# Nanobody variants against a sigma-70 region 2 domain protein

The target is the RNA polymerase sigma-70 region 2 domain-containing protein from *Ruminococcus gnavus*.

Target sequence: MMSKDTDDIKLIKKAIRGNSTAYGYLIEKHRTYLYKMAFLYTKNEQDALDVVGDTVLKGYLQIKTRLCFRHGLHEC

Starting nanobody, the first template, numbered sequentially along the chain: QVQLQESGGGLVQPGGSLRLSCAASGDIRGILFTGWYRQSPGKQRELVATIFSGGSTRHVYSVKGRFTISRENAKNAWYLQMNSLKPEDTGVYYCHAFSFGSDDSWGQGTQVTVSS

A model of the two together, with the target as the first chain:
């Protein structure tokens, strides 16, 4: 539990800096939780997959924006 | 990991149509969503459309009603049907996939040119 929380913080820091590989690992570590929470809300397997997908996509796009901003590459 | 190969780009007149194809190979089991991006001259690569593993699609406003993303699971392929093409749609189109537990994957790009 504590080790998992420490690993998550490290992955979050890397992802915020624009590391999409770290973002992918973070999402993988929590994929069952993400799906279960989405299913509790949607009550439908396909809708839950789509909610998880949409959530992950939004985070992915924010990471790409922050990478360009953090490195001063406004033309990204 | 996932390897992507685009095809279907070309030169068309305004108002014309093209269909882009993306074929996936490798470890496709973890794909959460796929999409099409484009990069126009002098601009950043931008999302065009997404299809999620559960079947829902999203299109950006500028292409809504003209472009349609679709999926053919038996062939591990995704398509972008592009109708009513405009010069503003000119650019390099990239297929993209995001998978649990891995980096994202990109195709090499296919050129779409819309001009008189």
């Amino acid at each position: 539990m504590m080790s998992k929380d420490t690993d998550d913080i490290k992955l979050i820091k890397k992802a915020i800096r624009g590391n999409s590989t770290a973002y992918g690992y973070l999402i993988e570590k929590h994929r069952t939780y993400l799906y279960k929470m989405a299913f509790l809300y949607t009550k439908n397997e396909q809708d839950a997959l789509d909610v998880v997908g949409d959530t992950v996509l939004k985070g992915y796009l924010q990471i790409k924006t922050r990478l360009c901003f953090r490195h001063g590459l406004h033309e990204c | 990991q996932v390897q992507l190969q685009e095809s279907g780009g070309g030169l068309v007149q305004p108002g014309g149509s093209l269909r882009l194809s993306c074929a996936a190979s490798g470890d496709i089991r973890g794909i959460l969503f796929t999409g099409w991006y484009r990069q126009s001259p002098g601009k950043q690569r931008e999302l065009v459309a997404t299809i999620f593993s559960g079947g829902s699609t999203r299109h950006v406003y500028s292409v809504k009603g003209r472009f349609t993303i679709s999926r053919e699971n038996a062939k591990n392929a995704w398509y972008l049907q592009m109708n009513s093409l405009k010069p503003e749609d000119t650019g390099v189109y990239y297929c993209h996939a995001f998978s649990f537990g891995s980096d994202d994957s990109w195709g090499q790009g296919t050129q779409v040119t819309v001009s008189s």

Every structure and binding effect described here is a computer prediction; none has been measured in a laboratory.

## CDR1 Phe33, CDR2 and the CDR3 aromatics

Introduce Phe33→Gly with His96→Tyr and what you get is a predicted decline in binding against the template. In the template, Phe33 (CDR1) packs against the target's Gly53, Val56 and Leu57, while His96 (CDR3) hydrogen-bonds to and packs against Tyr60. Gly33 has no steady target contact, and Tyr96 only grazes Leu57. The binder's Phe98 also leaves Tyr23 and Tyr60, and Asp103 loses its hydrogen bond to Thr21. Glycine has no side chain to fill the space Phe33 occupied, which probably contributes. The template stands.

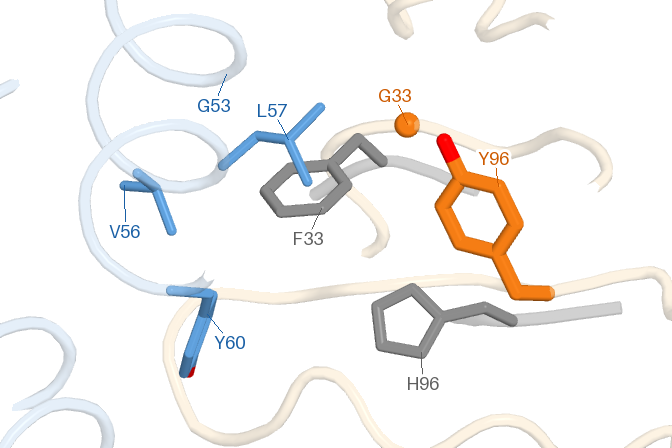
Phe33→Gly and His96→Tyr, with old side chains in gray, new ones in orange, and the target's Gly53, Val56, Leu57 and Tyr60 in blue. Here and below, any dashes link polar atoms that lie close in one sampled model; the text counts only contacts that most of the models share.

Summary for Phe52→Arg with Gly54→Tyr: a predicted setback. Phe52 (CDR2) packs on the target's Asp50, Gly53, Asp54 and Leu57, and Gly54 offers a backbone hydrogen bond to Asp50. Arg52 gains a salt bridge with Asp54 and a hydrogen bond to the backbone of Asp50, and Tyr54 packs on Gln46, Leu49 and Asp50. But the backbone bond at 54 is gone, and neighboring Ser56 loses all its contacts with Asp50. The new charge pairing seemingly does not repay those losses. The template is unchanged.

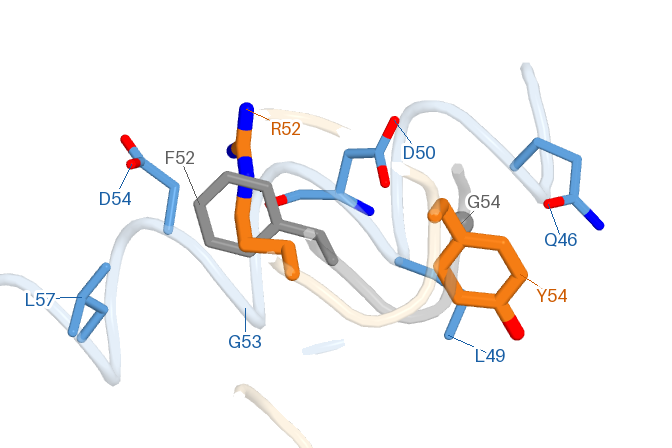
Phe52→Arg and Gly54→Tyr beside the target's Gln46, Leu49, Asp50, Gly53, Asp54 and Leu57.

What happens to binding with Ser56→Gly and Phe100→Trp is that it is predicted to go up. In CDR2, Ser56 bonds to Asp50 through both backbone and side chain; Gly56 keeps only the backbone bond. In CDR3, Phe100 packs on the target's Ile27, Glu28 and Arg31, and Trp100 keeps all three while adding Val52. The larger aromatic surface may outweigh the lost serine contacts, though the two changes are not separated. Both are carried forward in a new template.

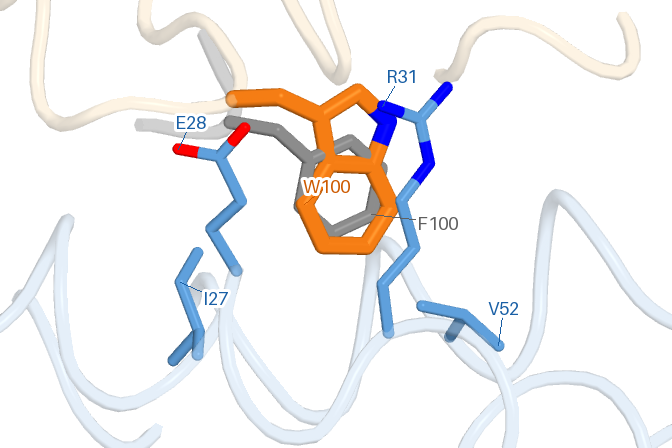
Phe100→Trp beside the target's Ile27, Glu28, Arg31 and Val52.

Introduce Phe33→Tyr with Arg58→Tyr and what you get is a large predicted decline in binding. The template's Phe33 still packs on Gly53, Val56 and Leu57, and Arg58 (CDR2) forms a salt bridge with the target's Asp54. The variant has no reliable modelled pose, so its new contacts cannot be read. One likely factor is charge: tyrosine cannot replace arginine's positive partner for Asp54. The template stays.

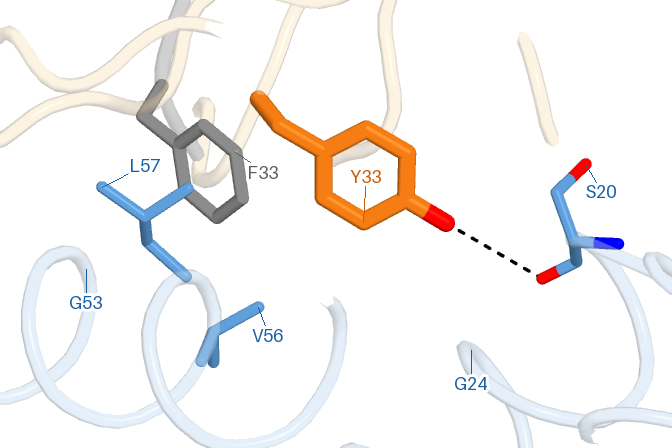
Phe33→Tyr, with the target's Ser20, Gly24, Gly53, Val56 and Leu57.

Summary for Phe98→Trp with Ser102→Gly: a predicted improvement. Phe98 (CDR3) packs on the target's Tyr23, Val56 and Tyr60; Trp98 retains these and reaches Ile27 as well. Residue 102, also in CDR3, lightly brushes Ser20 and Gly24 both before and after. The wider aromatic ring at 98 is the more visible gain, but the pair was modelled together. Both changes enter the template.

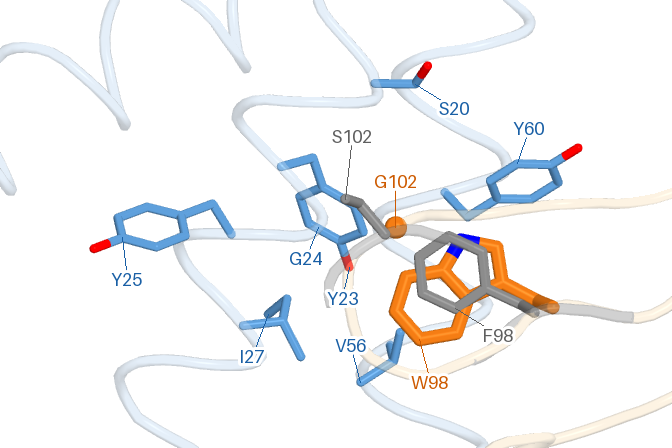
Phe98→Trp and Ser102→Gly, with the target's Ser20, Tyr23, Gly24, Tyr25, Ile27, Val56 and Tyr60.

## CDR1 Phe33 with its CDR2 and CDR3 neighbors

What happens to binding with Phe33→Met and Gly54→Ile is that it is predicted to go down sharply. Met33 touches Leu57 and Tyr60 but not Gly53 or Val56. Ile54 packs on Leu49, and the backbone hydrogen bond from Gly54 to Asp50 disappears. The whole binder shifts: Leu32 moves from Gly53 and Val56 to Gly24, Ile27 and Glu28, and Phe52 leaves Asp50. Added bulk at 54 may help displace the loop. The template remains as it was.

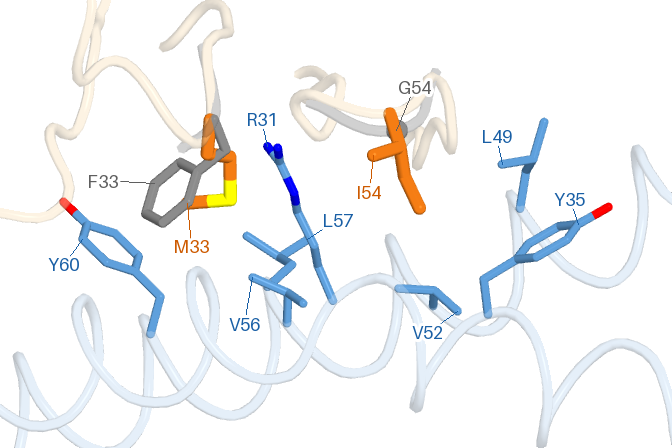
Phe33→Met and Gly54→Ile, the old binder laid onto the new pose, with the target's Arg31, Tyr35, Leu49, Val52, Val56, Leu57 and Tyr60.

Introduce Phe33→Asp with Gly54→Lys and what you get is a steep predicted decline in binding. The template has Phe33 against Gly53, Val56 and Leu57, and Gly54 bonded through its backbone to Asp50. No trustworthy pose emerges for the variant. A negative charge at 33 is plausibly unwelcome beside Val56 and Leu57, and lysine's opposite charge near Asp50 does not rescue the prediction. The template is kept.

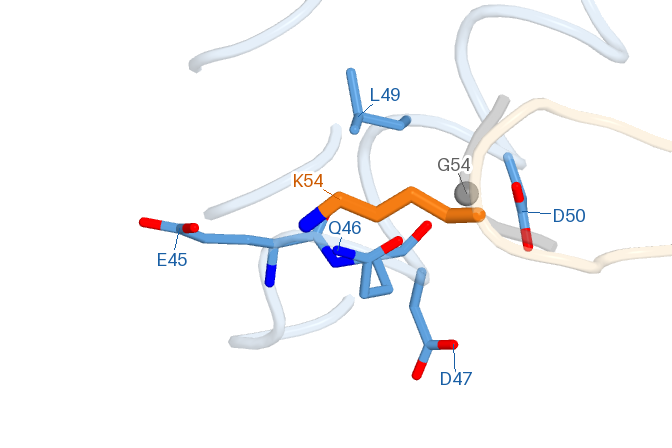
Gly54→Lys, the variant laid onto the earlier design's pose, with the target's Glu45, Gln46, Asp47, Leu49 and Asp50.

Summary for Phe33→Ile with Trp100→Asn: a large predicted setback. Phe33 has its usual three partners, and Trp100 packs on the target's Ile27, Glu28, Arg31 and Val52. The model does not settle on a dependable pose for the replacements. Both changes remove an aromatic ring, and asparagine is also small and polar, so lost packing is a reasonable suspicion. The template does not change.

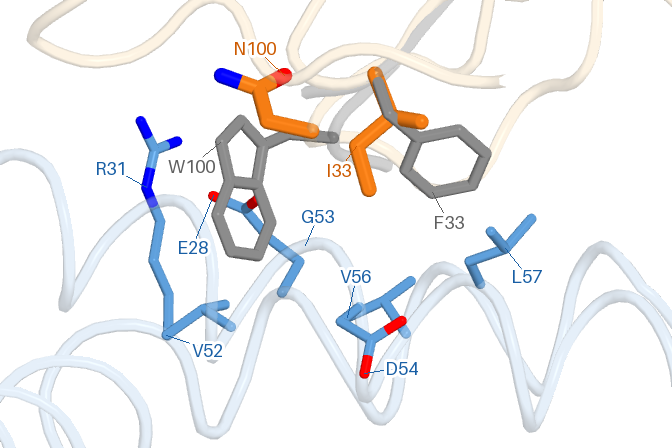
Trp100→Asn and Phe33→Ile, the variant laid onto the earlier design's pose, with the target's Glu28, Arg31, Val52, Gly53, Asp54, Val56 and Leu57.

What happens to binding with Leu32→Ile and Arg58→Glu is that it is predicted to fall a long way. Leu32 (CDR1) packs on the target's Gly53 and Val56; Ile32 keeps only Val56. The binder's Arg58 pairs with the target's Asp54, whereas Glu58 sits near that same aspartate with a matching negative charge, though it finds a salt bridge with the target's Lys58. Phe33 also drops Gly53 and picks up Tyr60, and Trp98 gains Gly24. Repulsion from Asp54 probably hurts. The template holds.

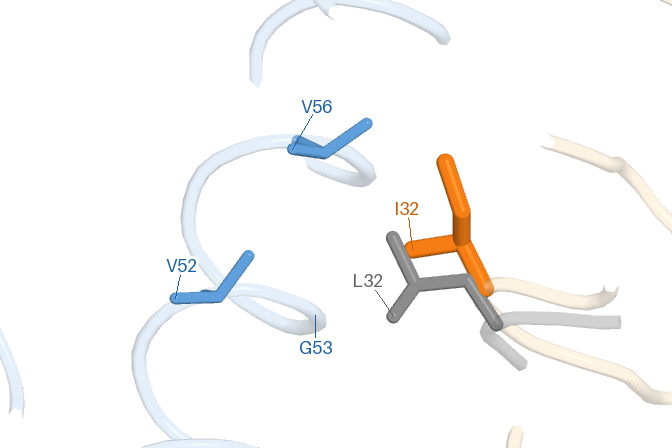
Leu32→Ile, with the target's Val52, Gly53 and Val56.

Introduce Phe33→Tyr with Gly102→Thr and what you get is a predicted decline in binding. Tyr33 packs on Gly53, Val56 and Leu57 exactly as Phe33 does. Thr102 still grazes Gly24 but no longer Ser20, a minor difference. These contacts do not explain the result; the cost of placing tyrosine's polar hydroxyl near greasy residues is one possibility. The template is retained.

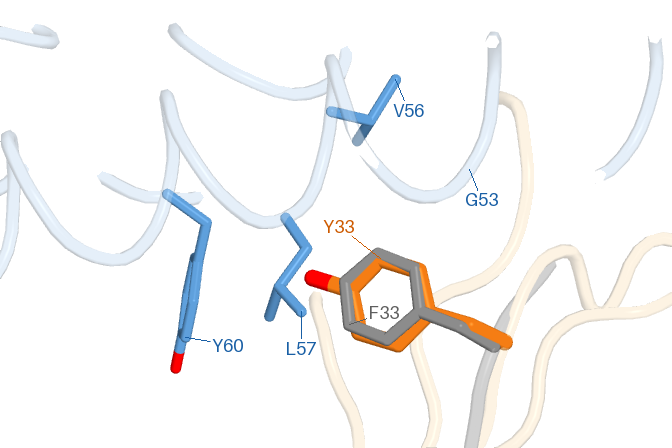
Phe33→Tyr, with the target's Gly53, Val56, Leu57 and Tyr60.

Summary for Phe33→Tyr with Ser53→Met: a predicted setback. Tyr33 again preserves all three of phenylalanine's contacts. In CDR2, Ser53 lightly touches the target's Gln46, Leu49 and Asp50, while Met53 packs firmly on Leu49 alone. Trp98 also gains Gly24. Nothing in this contact pattern accounts for the loss, though the hydroxyl at 33 could again carry a cost. The template stays in place.

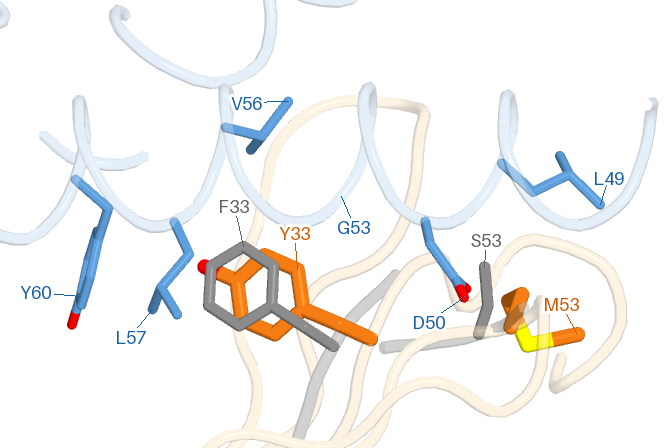
Phe33→Tyr and Ser53→Met, with the target's Leu49, Asp50, Gly53, Val56, Leu57 and Tyr60.

## CDR2 glycines and the CDR3 polar contacts

What happens to binding with Thr50→Gly and His96→Met is that it is predicted to drop heavily. Thr50 (CDR2) packs on the target's Leu57, and His96 hydrogen-bonds to and packs on Tyr60. The variant's pose is too uncertain to show what replaces them. Methionine's side chain is a poor substitute for histidine in hydrogen bonding, and glycine has no side chain to pack, so both sites may contribute. The template is untouched.

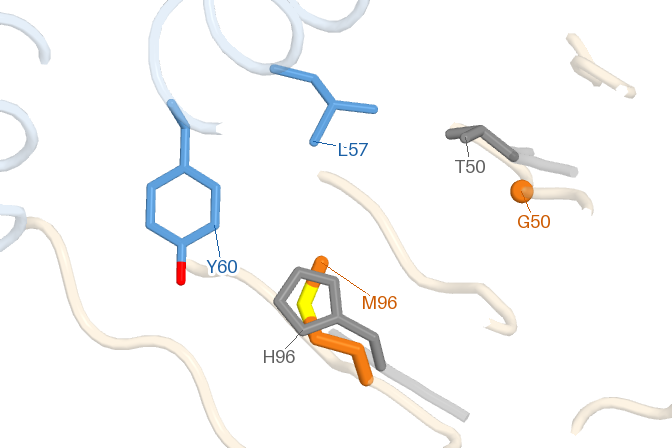
His96→Met and Thr50→Gly, with the target's Leu57 and Tyr60.

Introduce Phe33→Tyr with Gly55→Arg and what you get is a severe predicted decline in binding. Gly55 (CDR2) gives Asp50 a backbone hydrogen bond in the template, next to the one from Gly54. No pose can be relied on here, so the fate of either site is unknown. Arginine could attract Asp50 by charge, but its bulk may not suit this tight loop. The template carries on.

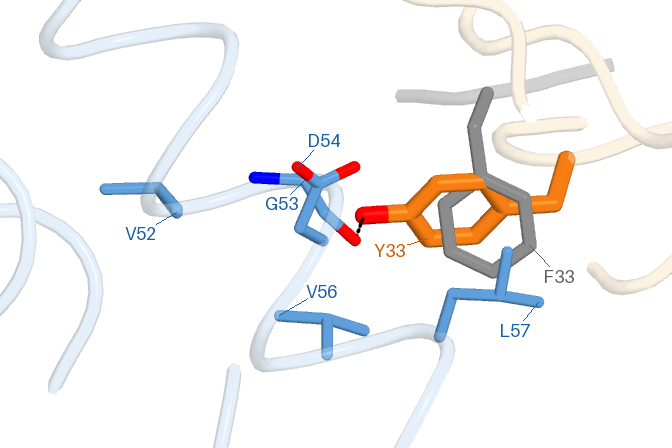
Phe33→Tyr, with the target's Val52, Gly53, Asp54, Val56 and Leu57.

Summary for Gly54→Thr with Asp104→Leu: a large predicted setback. Gly54 supplies its backbone bond to Asp50, while Asp104 (CDR3) hydrogen-bonds to and packs on Tyr60 and forms a salt bridge with the target's Lys64. The variant's contacts are unresolved. Leucine has no charge to offer Lys64, which is a likely part of the loss. The template remains.

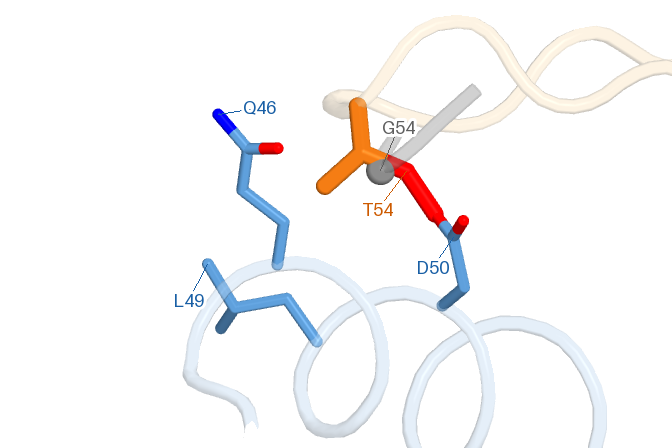
Gly54→Thr, with the target's Gln46, Leu49 and Asp50.

What happens to binding with Gly55→Phe and Asp104→Pro is that it is predicted to go far down. The template's Gly55 backbone bond to Asp50 and Asp104 contacts with Tyr60 and Lys64 are both at stake, and the model offers no convincing pose to replace them. Proline, like leucine, cannot supply the negative charge that pairs with Lys64. The template survives.

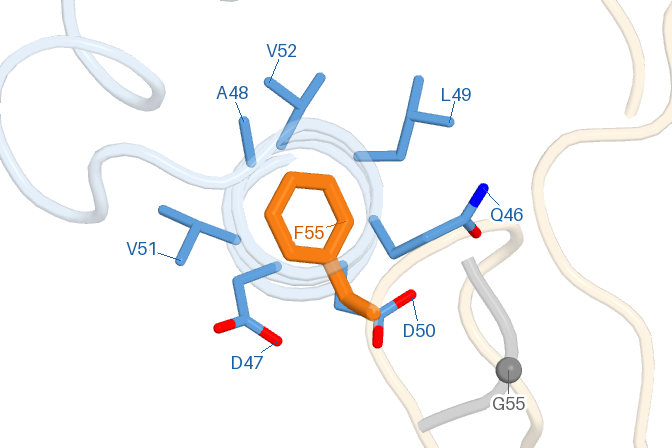
Gly55→Phe, the variant laid onto the earlier design's pose, with the target's Gln46, Asp47, Ala48, Leu49, Asp50, Val51 and Val52.

Introduce Thr34→Val with Trp100→Tyr and what you get is a predicted improvement in binding. Residue 34 (CDR1) has no steady target contact before or after. Tyr100 keeps Ile27, Glu28 and Arg31 but gives up Val52, so the contacts do not explain the gain. Tyrosine does at least preserve an aromatic ring at 100. Both changes are adopted.

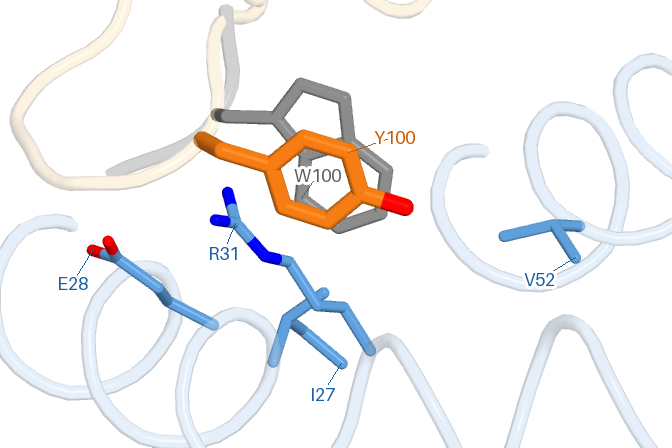
Trp100→Tyr, with the target's Ile27, Glu28, Arg31 and Val52.

## The final interface

This last variant is the overall best, predicted to bind far better than the starting design. It carries Thr34→Val, Ser56→Gly, Phe98→Trp, Phe100→Tyr and Ser102→Gly.

Final sequence: QVQLQESGGGLVQPGGSLRLSCAASGDIRGILFVGWYRQSPGKQRELVATIFSGGGTRHVYSVKGRFTISRENAKNAWYLQMNSLKPEDTGVYYCHAWSYGGDDSWGQGTQVTVSS

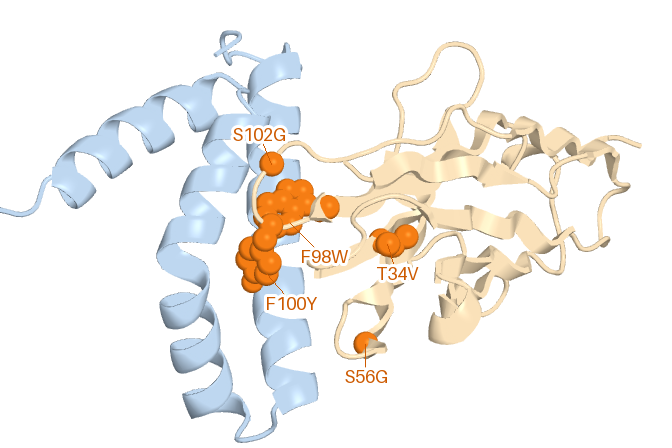
The whole final complex, target pale blue and binder pale orange, with side chains that differ from the start as orange spheres.

## What this target wants from a binder

The predictions favor a greasy, aromatic center with polar contacts around it. Position 33 favors phenylalanine against Gly53, Val56 and Leu57: glycine, methionine, aspartate, isoleucine and tyrosine all appear in weaker variants, though always beside another change. Tryptophan at 98 and an aromatic at 100 suit the surface around Ile27; asparagine at 100 appears only in a much weaker pair.

Around Asp50, the favored loop keeps glycine at 54 and 55, with backbone hydrogen bonds; every larger side chain tried there accompanies a loss. Glycine at 56 is tolerated. Phe52 is worth keeping, as is positive Arg58 facing Asp54. In CDR3, His96 and Asp104 serve Tyr60, and Asp104's negative charge also suits Lys64. What to avoid is bulk in the glycine loop, negative charge near Asp54, and loss of the aromatic at 33. Because changes came in pairs, each single-position lesson remains provisional.